How can an antibody grip a surface that mixes positive charge, negative charge and exposed aromatic rings? This site on a bacterial DUF2442 domain-containing protein has all three, and any charged group the binder covers needs a partner to replace the water it loses.

Target sequence: MPVFIDVEYLQGWSLFVVLSDGTTGALDLTPWRTQPLFAALDSERRCARVFINRHHQLEWPAGCILSAHEVYHLIKPIDEREAFS

Starting antibody Fv: VH: QVQLVESGGGVVRPGRSLRLSCAASGFFIGRRNFNWVRQAPGKGLEWVAYIGNDGSTKYYRDSVKGRFTISRDDSKNTLYLQMNSLRTEDTAVYYCARSPNPDLSSGTPHGGLLVWGLGTTVTVSS VL: DIVMTQSPLSLSVTPGEPASISCRSSQSLLDSDGDTFLDWYLQKPGHSPQLLIYLVSNQESGVPDRFSGSGSGTEYTLKISRVEAEDVGVYYCMQSLQAPLTFGQGTKLEIK

A model of the two together, with the target as the first chain:
């Protein structure tokens, strides 16, 4: 199963992610905002503070953790230059 | 895989100029945030400058304001530090480093320095 | 400018023993969202600095679990539960709350 190797905040509730299998794409967390998993992510500022933890998961200081397998199906493939142009 | 490589260091006399480059590979620098950090021989780390993901937000430490200019060229995937009016106190290894996020409300530098370059040495001596 | 003060500046530790490094800021590093912008870096001999811990207590990818951070307000601590030979180097705290970003003076860790 691929894991996260890089992440960058895009805008709103969207992240750009890079996986160990070479997948790059946008991850939109907007549909997840109403779920208990994301209750602590109550602002774009908190969403933007994402990092990759020692287990290669997305983690936020507010306490949320996401593994690649939980969101792999939500990643919309995009070119890194397209994402950041 | 993800890498930053600095270049353009050298030995120069006081009052001269150098331009440092920081070439990124394995990722596109667009809309990402970067810093220059320096380390004088035998000394600690000292933050020098920041450039934000919008390309226009810039901050400098007071001792380099007016002399140093941070810039970016996203088409070349490269950051620059133009260093004018160099002083002996500017002698250091210069690192570039990626920041994850600005503070969204103020746009100021925020967050840790995630990816560090290899460093390039600048020596300013008579 | 926020002044960061580390202690001790030098530390010599027997392998397998714990180590603790303190960092104090001249003002609170807490922001309006309740996050605290204090990071820790290790610079191994002959290498670039590397991020160990960000936002007080969050370990960076690839950092061993023997490293932990804690603190709040103006007082912060980095702990190594069992020092190994590979932990040798200079440790820096840094505030990332506001420009200018500022580092502590560094703490050199050596093996006895």

All structures and binding outcomes here come from computation, not measurement. Numbering runs sequentially along each chain, without an antibody scheme. Binder residues are marked heavy or light, and unmarked residues belong to the target. Each round is compared with the working design, the best so far.

## Round 1

Heavy F28N replaces a ring resting against target E80, R81 and F84, while heavy L104V shortens a side chain touching Y9. The variant is predicted to bind worse. Its placement on the target is too uncertain for contacts to explain why.

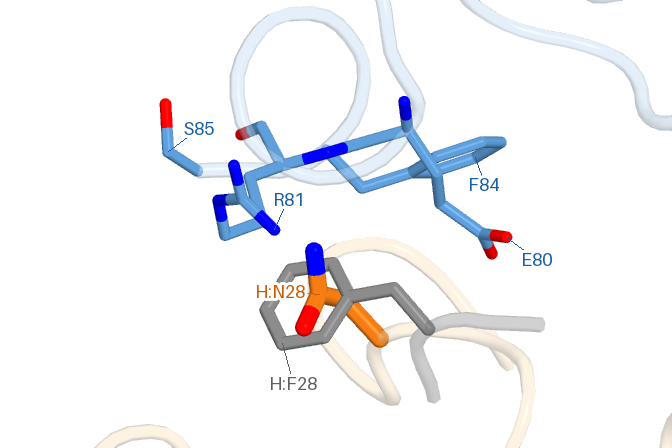
Heavy F28N near target E80, R81, F84 and S85, with the old side chain gray, the new one orange and target residues blue. Dashes in these pictures mark polar contacts in a single prediction; some don't hold up in repeat predictions, and the text doesn't count them.

## Round 2

Heavy P100Q changes a proline that grazes target E8, and heavy G112P a glycine with no lasting contact. The pair is predicted to strengthen binding and enters the working design. Heavy P112 lies against F51, while heavy Q100 only brushes V50. Proline may both cover the aromatic ring and stiffen the loop, though either substitution could be responsible.

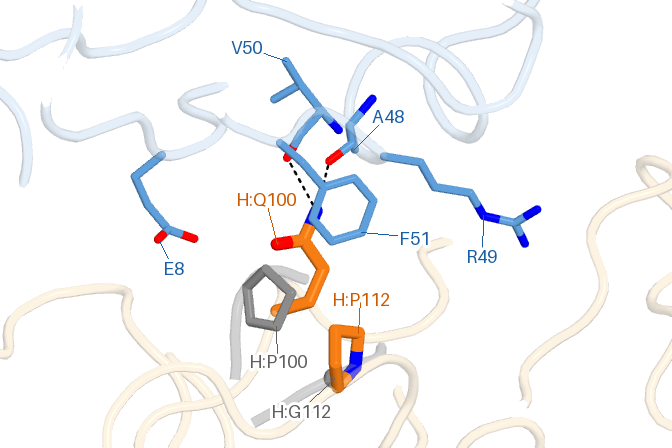
Heavy P100Q and G112P with target E8, A48, R49, V50 and F51.

## Round 3

Heavy F28D removes the ring beside target E80, R81 and F84, and heavy G30W enlarges a glycine that skims F84. Together they are predicted to destabilize the complex. The aspartate forms a salt bridge with R81, and the tryptophan covers all three residues. However, heavy R32 stops resting on E8 and F84, suggesting that relocating the aromatic group disturbs its neighbors.

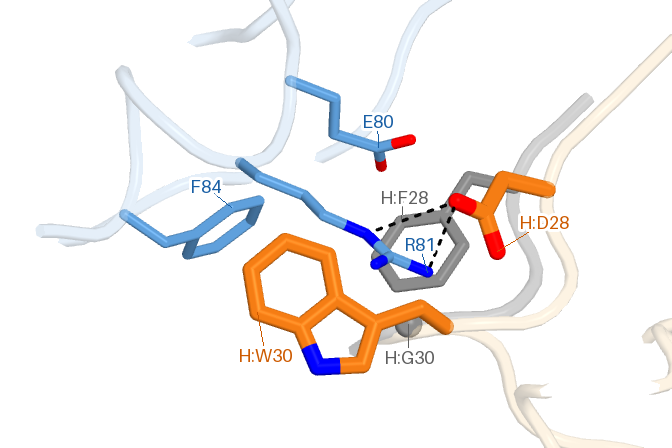
Heavy F28D and G30W with target E80, R81 and F84.

## Round 4

Light G34E adds an acid at the fringe of target R46, and light F37I replaces a ring lying against R49. This design is predicted to bind more weakly. Neither new side chain makes much contact, and light D33 loses its salt bridge to R49. Extra negative charge apparently achieves little merely by being near arginines.

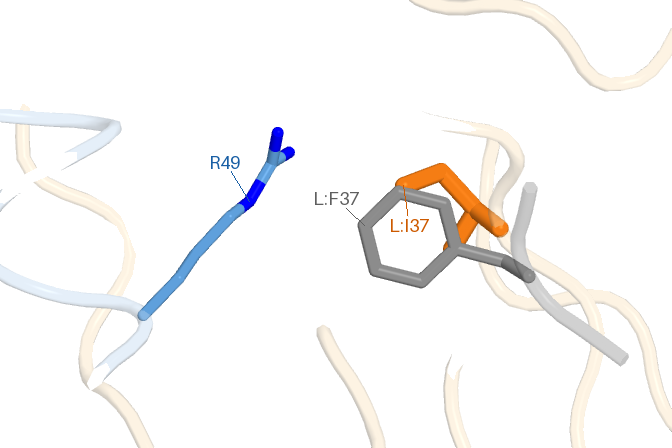
Light F37I beside target R49.

## Round 5

Heavy R98Y replaces an arginine paired with target D6 and E8, while light Y54T removes a framework ring touching F51. The substitutions are predicted to weaken binding. The new tyrosine hydrogen-bonds to E8, but the threonine makes no steady contact, and F51 also loses heavy P112 and light L55. Lost charge pairing and lost packing probably both contribute.

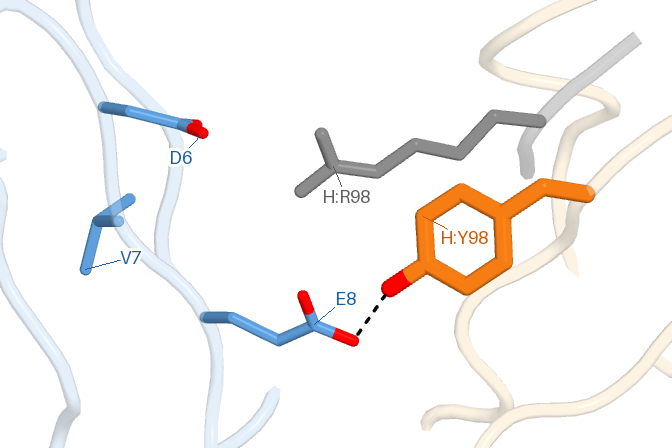
Heavy R98Y with target D6, V7 and E8.

## Round 6

Heavy L104N changes a leucine now touching target Y9, E44, R45 and A48, and light F37L replaces the ring on R49. The result is predicted to bind better, and both are carried forward. Heavy N104 has no stable contact and light L37 only grazes R49, so local contacts do not explain the gain. The interface may have resettled: heavy R31 gains a hydrogen bond to the A83 backbone and light D33 one to S43, although heavy R98 loses its salt bridges.

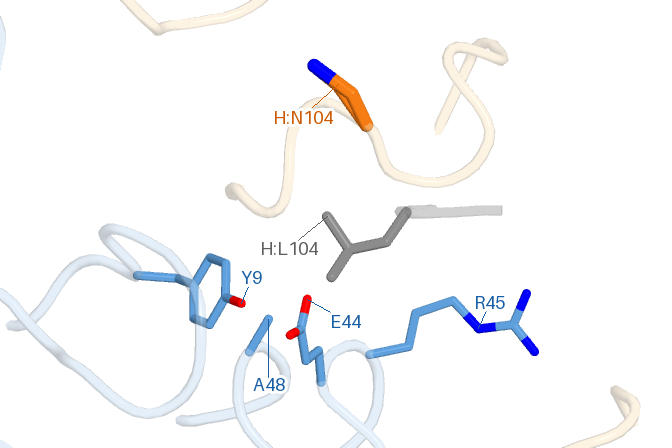
Heavy L104N with target Y9, E44, R45 and A48.

## Round 7

Heavy R31E reverses the charge of a residue that touches target F84 and hydrogen-bonds to the L10 and A83 backbones. Light D33L removes an acid bonded to S43 and R45. The pair is predicted to bind far worse. Both new residues still touch the target, but those polar links disappear. Most likely, glutamate cannot donate to backbone carbonyls as arginine does, and leucine cannot offset the charge of R45.

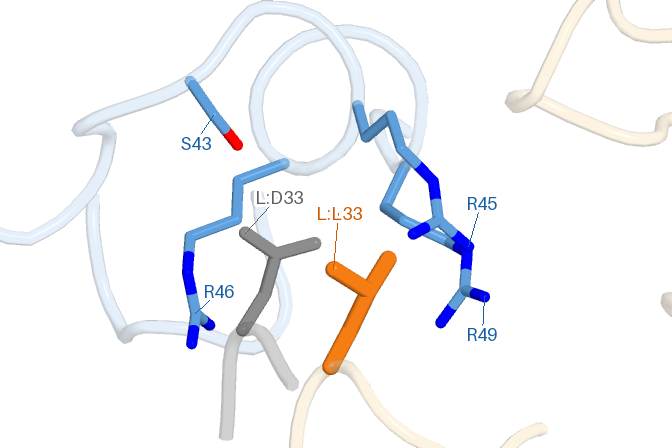
Light D33L with target S43, R45, R46 and R49.

## Round 8

Heavy F28S removes the ring against target R81, F84 and S85. Light S61V puts a branched side chain where the backbone hydrogen-bonds with that of I52. These changes are predicted to destabilize the complex greatly. The serine retains only F84 of those three partners, and the valine touches I52 without the backbone bond. Either loss could matter.

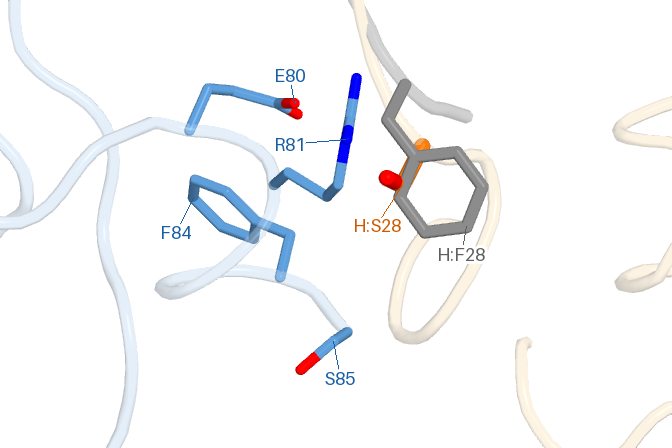
Heavy F28S with target E80, R81, F84 and S85.

## Round 9

Light S61G strips the side chain from the serine that touches target I52 and bonds to its backbone. The variant is predicted to bind more tightly and becomes the working design. Glycine keeps the backbone bond, and elsewhere heavy D103 settles against Y9. Its flexibility may let the two backbones meet with less strain.

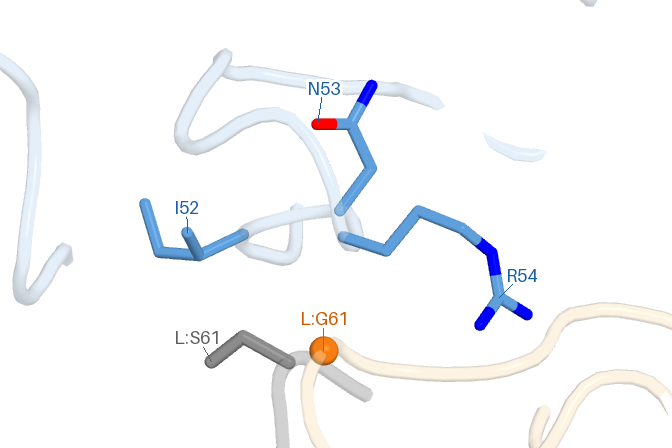
Light S61G with target I52, N53 and R54.

## Round 10

Light G34A and light L37E alter residues in marginal contact with target R46 and R49, respectively. The combination is predicted to weaken binding. The alanine remains peripheral, while the glutamate forms salt bridges with R45 and R49. However, light D35 loses its bridge to R46 and light D33 its bond to S43, so the new pairings may come at the existing network's expense.

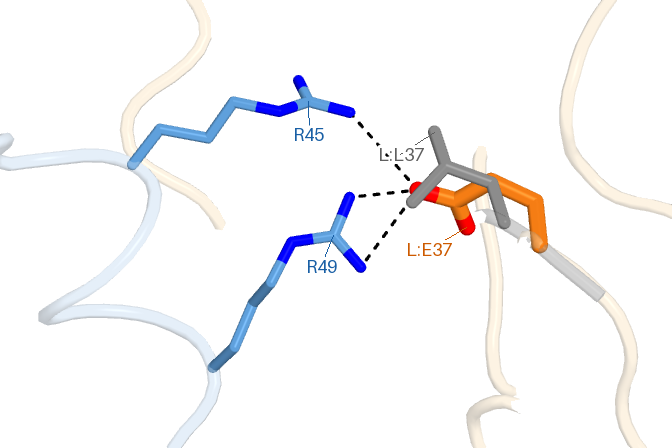
Light L37E with target R45 and R49.

## Round 11

Light G61R places a long, positive side chain at the backbone link to target I52. It is predicted to bind worse. The arginine reaches D6 and the I5 backbone and leans on I52, but the backbone link is gone, as it was with valine. That link seems worth more than the added contacts.

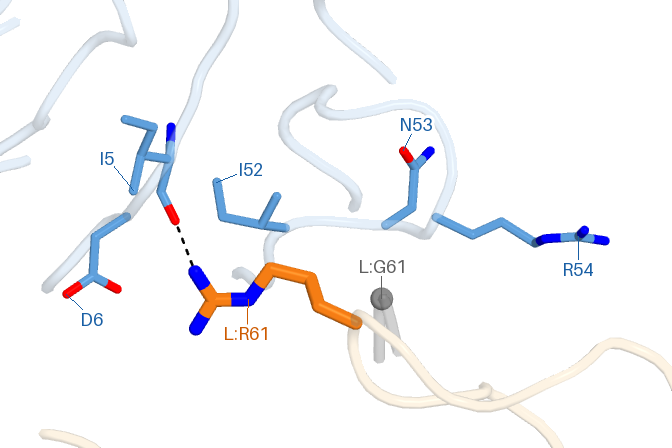
Light G61R with target I5, D6, I52, N53 and R54.

## Round 12

Heavy F28Y adds a hydroxyl to the ring on target R81, F84 and S85, while light D35S removes an acid bridging R46 and R49. The pair is predicted to destabilize the complex. Tyrosine keeps most contacts, losing S85, and serine hydrogen-bonds to R49. The missing salt bridges are a plausible cause, though neither substitution is tested alone.

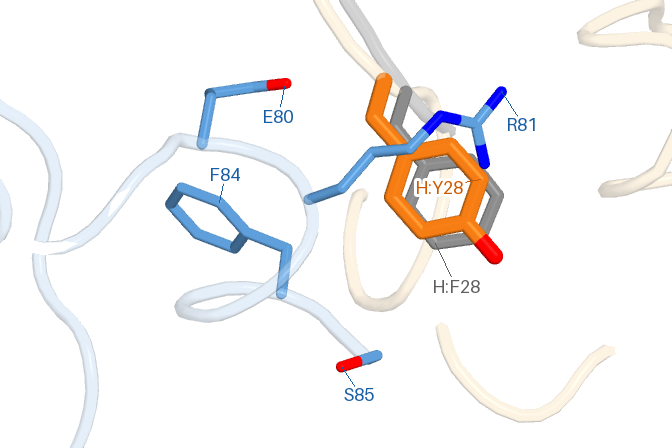
Heavy F28Y with target E80, R81, F84 and S85.

## Round 13

Light Q59L replaces an amide hydrogen-bonded to target R54. The design is predicted to bind more weakly. Leucine cannot make that bond and scarcely reaches F51. Light G61 also loses its link to I52, suggesting that the glutamine helps hold this stretch in place.

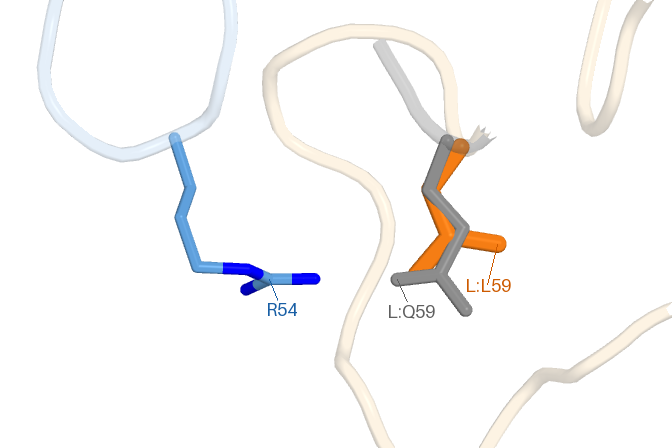
Light Q59L beside target R54.

## Round 14

Heavy F28A trims away the ring on target R81, F84 and S85, and heavy R31L replaces the hydrogen-bond donor to L10 and A83. Together they are predicted to weaken binding sharply. Alanine contacts only E80, while leucine nestles among L10, F16, A83 and F84. This nonpolar packing apparently cannot repay the loss of the ring and hydrogen bonds.

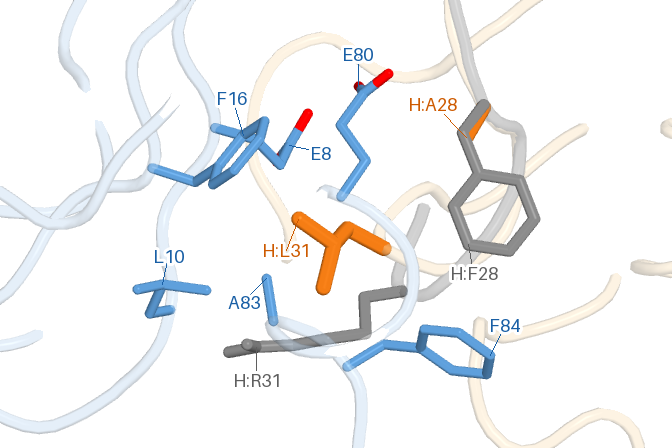
Heavy R31L and F28A, with the old binder laid onto the new pose, near target E8, L10, F16, E80, A83 and F84.

## Round 15

Light D31Q neutralizes an aspartate paired with target R49. This single substitution is predicted to destabilize the complex severely. Glutamine merely brushes R45, and nearby light D33 loses its bond to S43. The charge probably both holds R49 and helps position the loop.

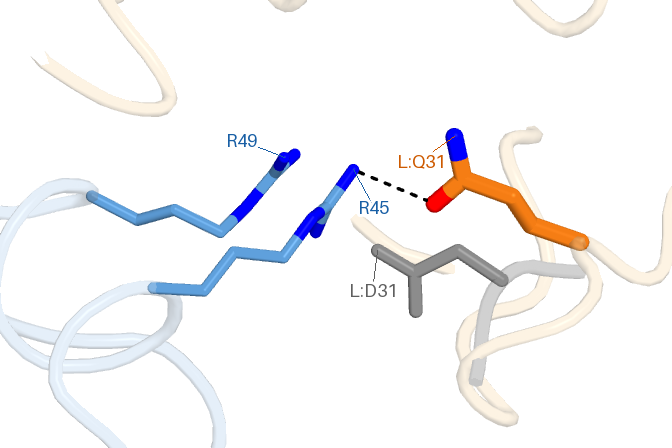
Light D31Q with target R45 and R49.

## Round 16

Heavy N104S changes a residue skimming target Y9 and Q11, and light Y54E replaces a ring against R49, F51 and P61. The variant is predicted to bind much more weakly. Serine only grazes E44, and glutamate hardly reaches F51. Losing the ring is the likelier cause, since it had far more contact to lose.

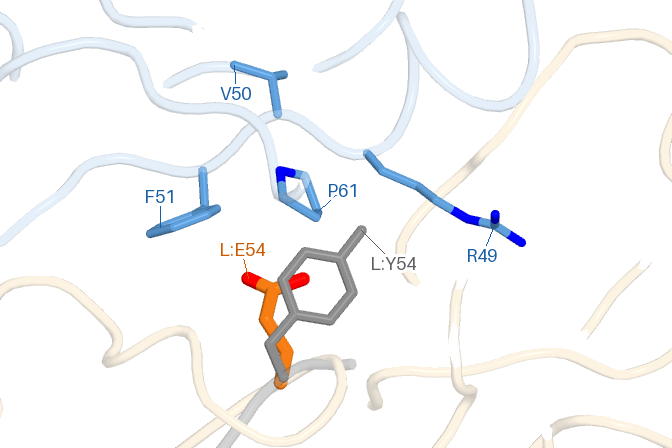
Light Y54E with target R49, V50, F51 and P61.

## Round 17

Heavy G30Q adds a side chain to the glycine at the edge of target F84. It is predicted to bind far worse. Glutamine hydrogen-bonds to the F84 backbone, but heavy F28 loses its contact with that residue. As with the earlier tryptophan, added bulk may displace a neighbor from F84.

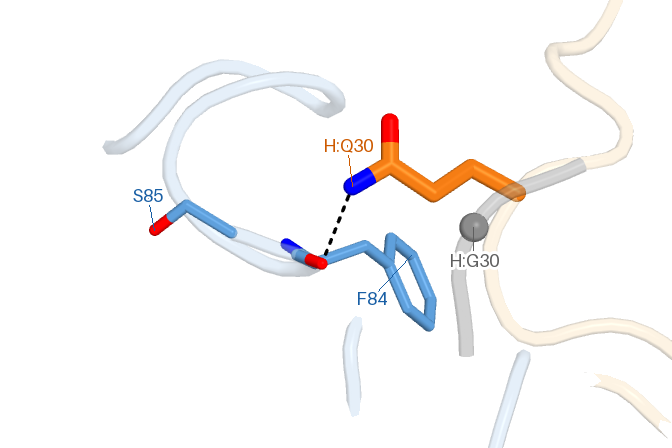
Heavy G30Q with target F84 and S85.

## Round 18

Heavy R32K changes an arginine that bridges target E8 and E80 and touches F84, while light L55M replaces a leucine on R49 and P61. The pair is predicted to weaken binding. Methionine keeps both contacts, but lysine forms a salt bridge only with E80. Arginine's broader charged group may be better at spanning two acids.

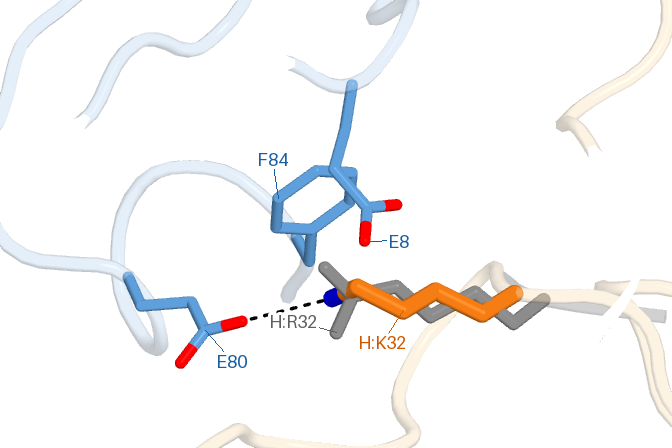
Heavy R32K with target E8, E80 and F84.

## The resulting design

The best design carries heavy P100Q, L104N and G112P with light F37L and S61G. Its interface is modelled with confidence, and it is predicted to bind far more tightly than the starting Fv.

Final sequence: VH: QVQLVESGGGVVRPGRSLRLSCAASGFFIGRRNFNWVRQAPGKGLEWVAYIGNDGSTKYYRDSVKGRFTISRDDSKNTLYLQMNSLRTEDTAVYYCARSQNPDNSSGTPHGPLLVWGLGTTVTVSS VL: DIVMTQSPLSLSVTPGEPASISCRSSQSLLDSDGDTLLDWYLQKPGHSPQLLIYLVSNQEGGVPDRFSGSGSGTEYTLKISRVEAEDVGVYYCMQSLQAPLTFGQGTKLEIK

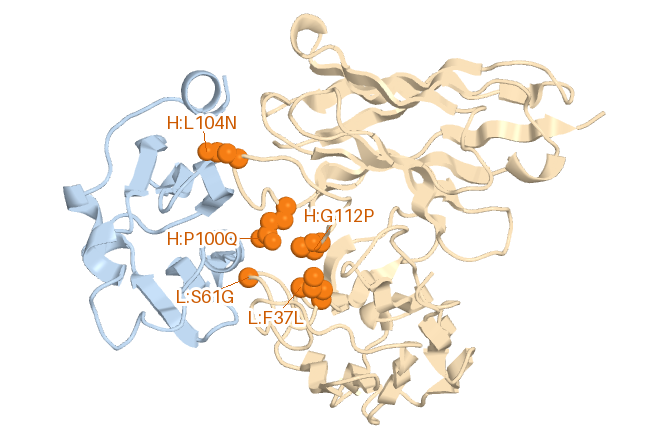
The whole final complex, with the target pale blue, the binder pale orange and side chains that differ from the start as orange spheres.

The predictions favor aspartates at light 31, 33 and 35 facing target R45, R46 and R49, with the clearest evidence for light D31. Around target F51 and P61 they favor ring and nonpolar packing from light Y54 and light L55. Nearby, light Q59 supplies an amide for R54, and glycine at light 61 suits the backbone link to I52.

Around target F84, they favor phenylalanine at heavy 28, glycine at heavy 30, and arginines at heavy 31 and 32 to reach backbone carbonyls and acids. Among these, only the glycine is tested in isolation.

The predictions argue against neutralizing the light-chain aspartates, removing the rings at heavy 28 or light 54, and adding bulk at heavy 30 or light 61. On this surface, a new contact often fails to pay for an established one that it disrupts.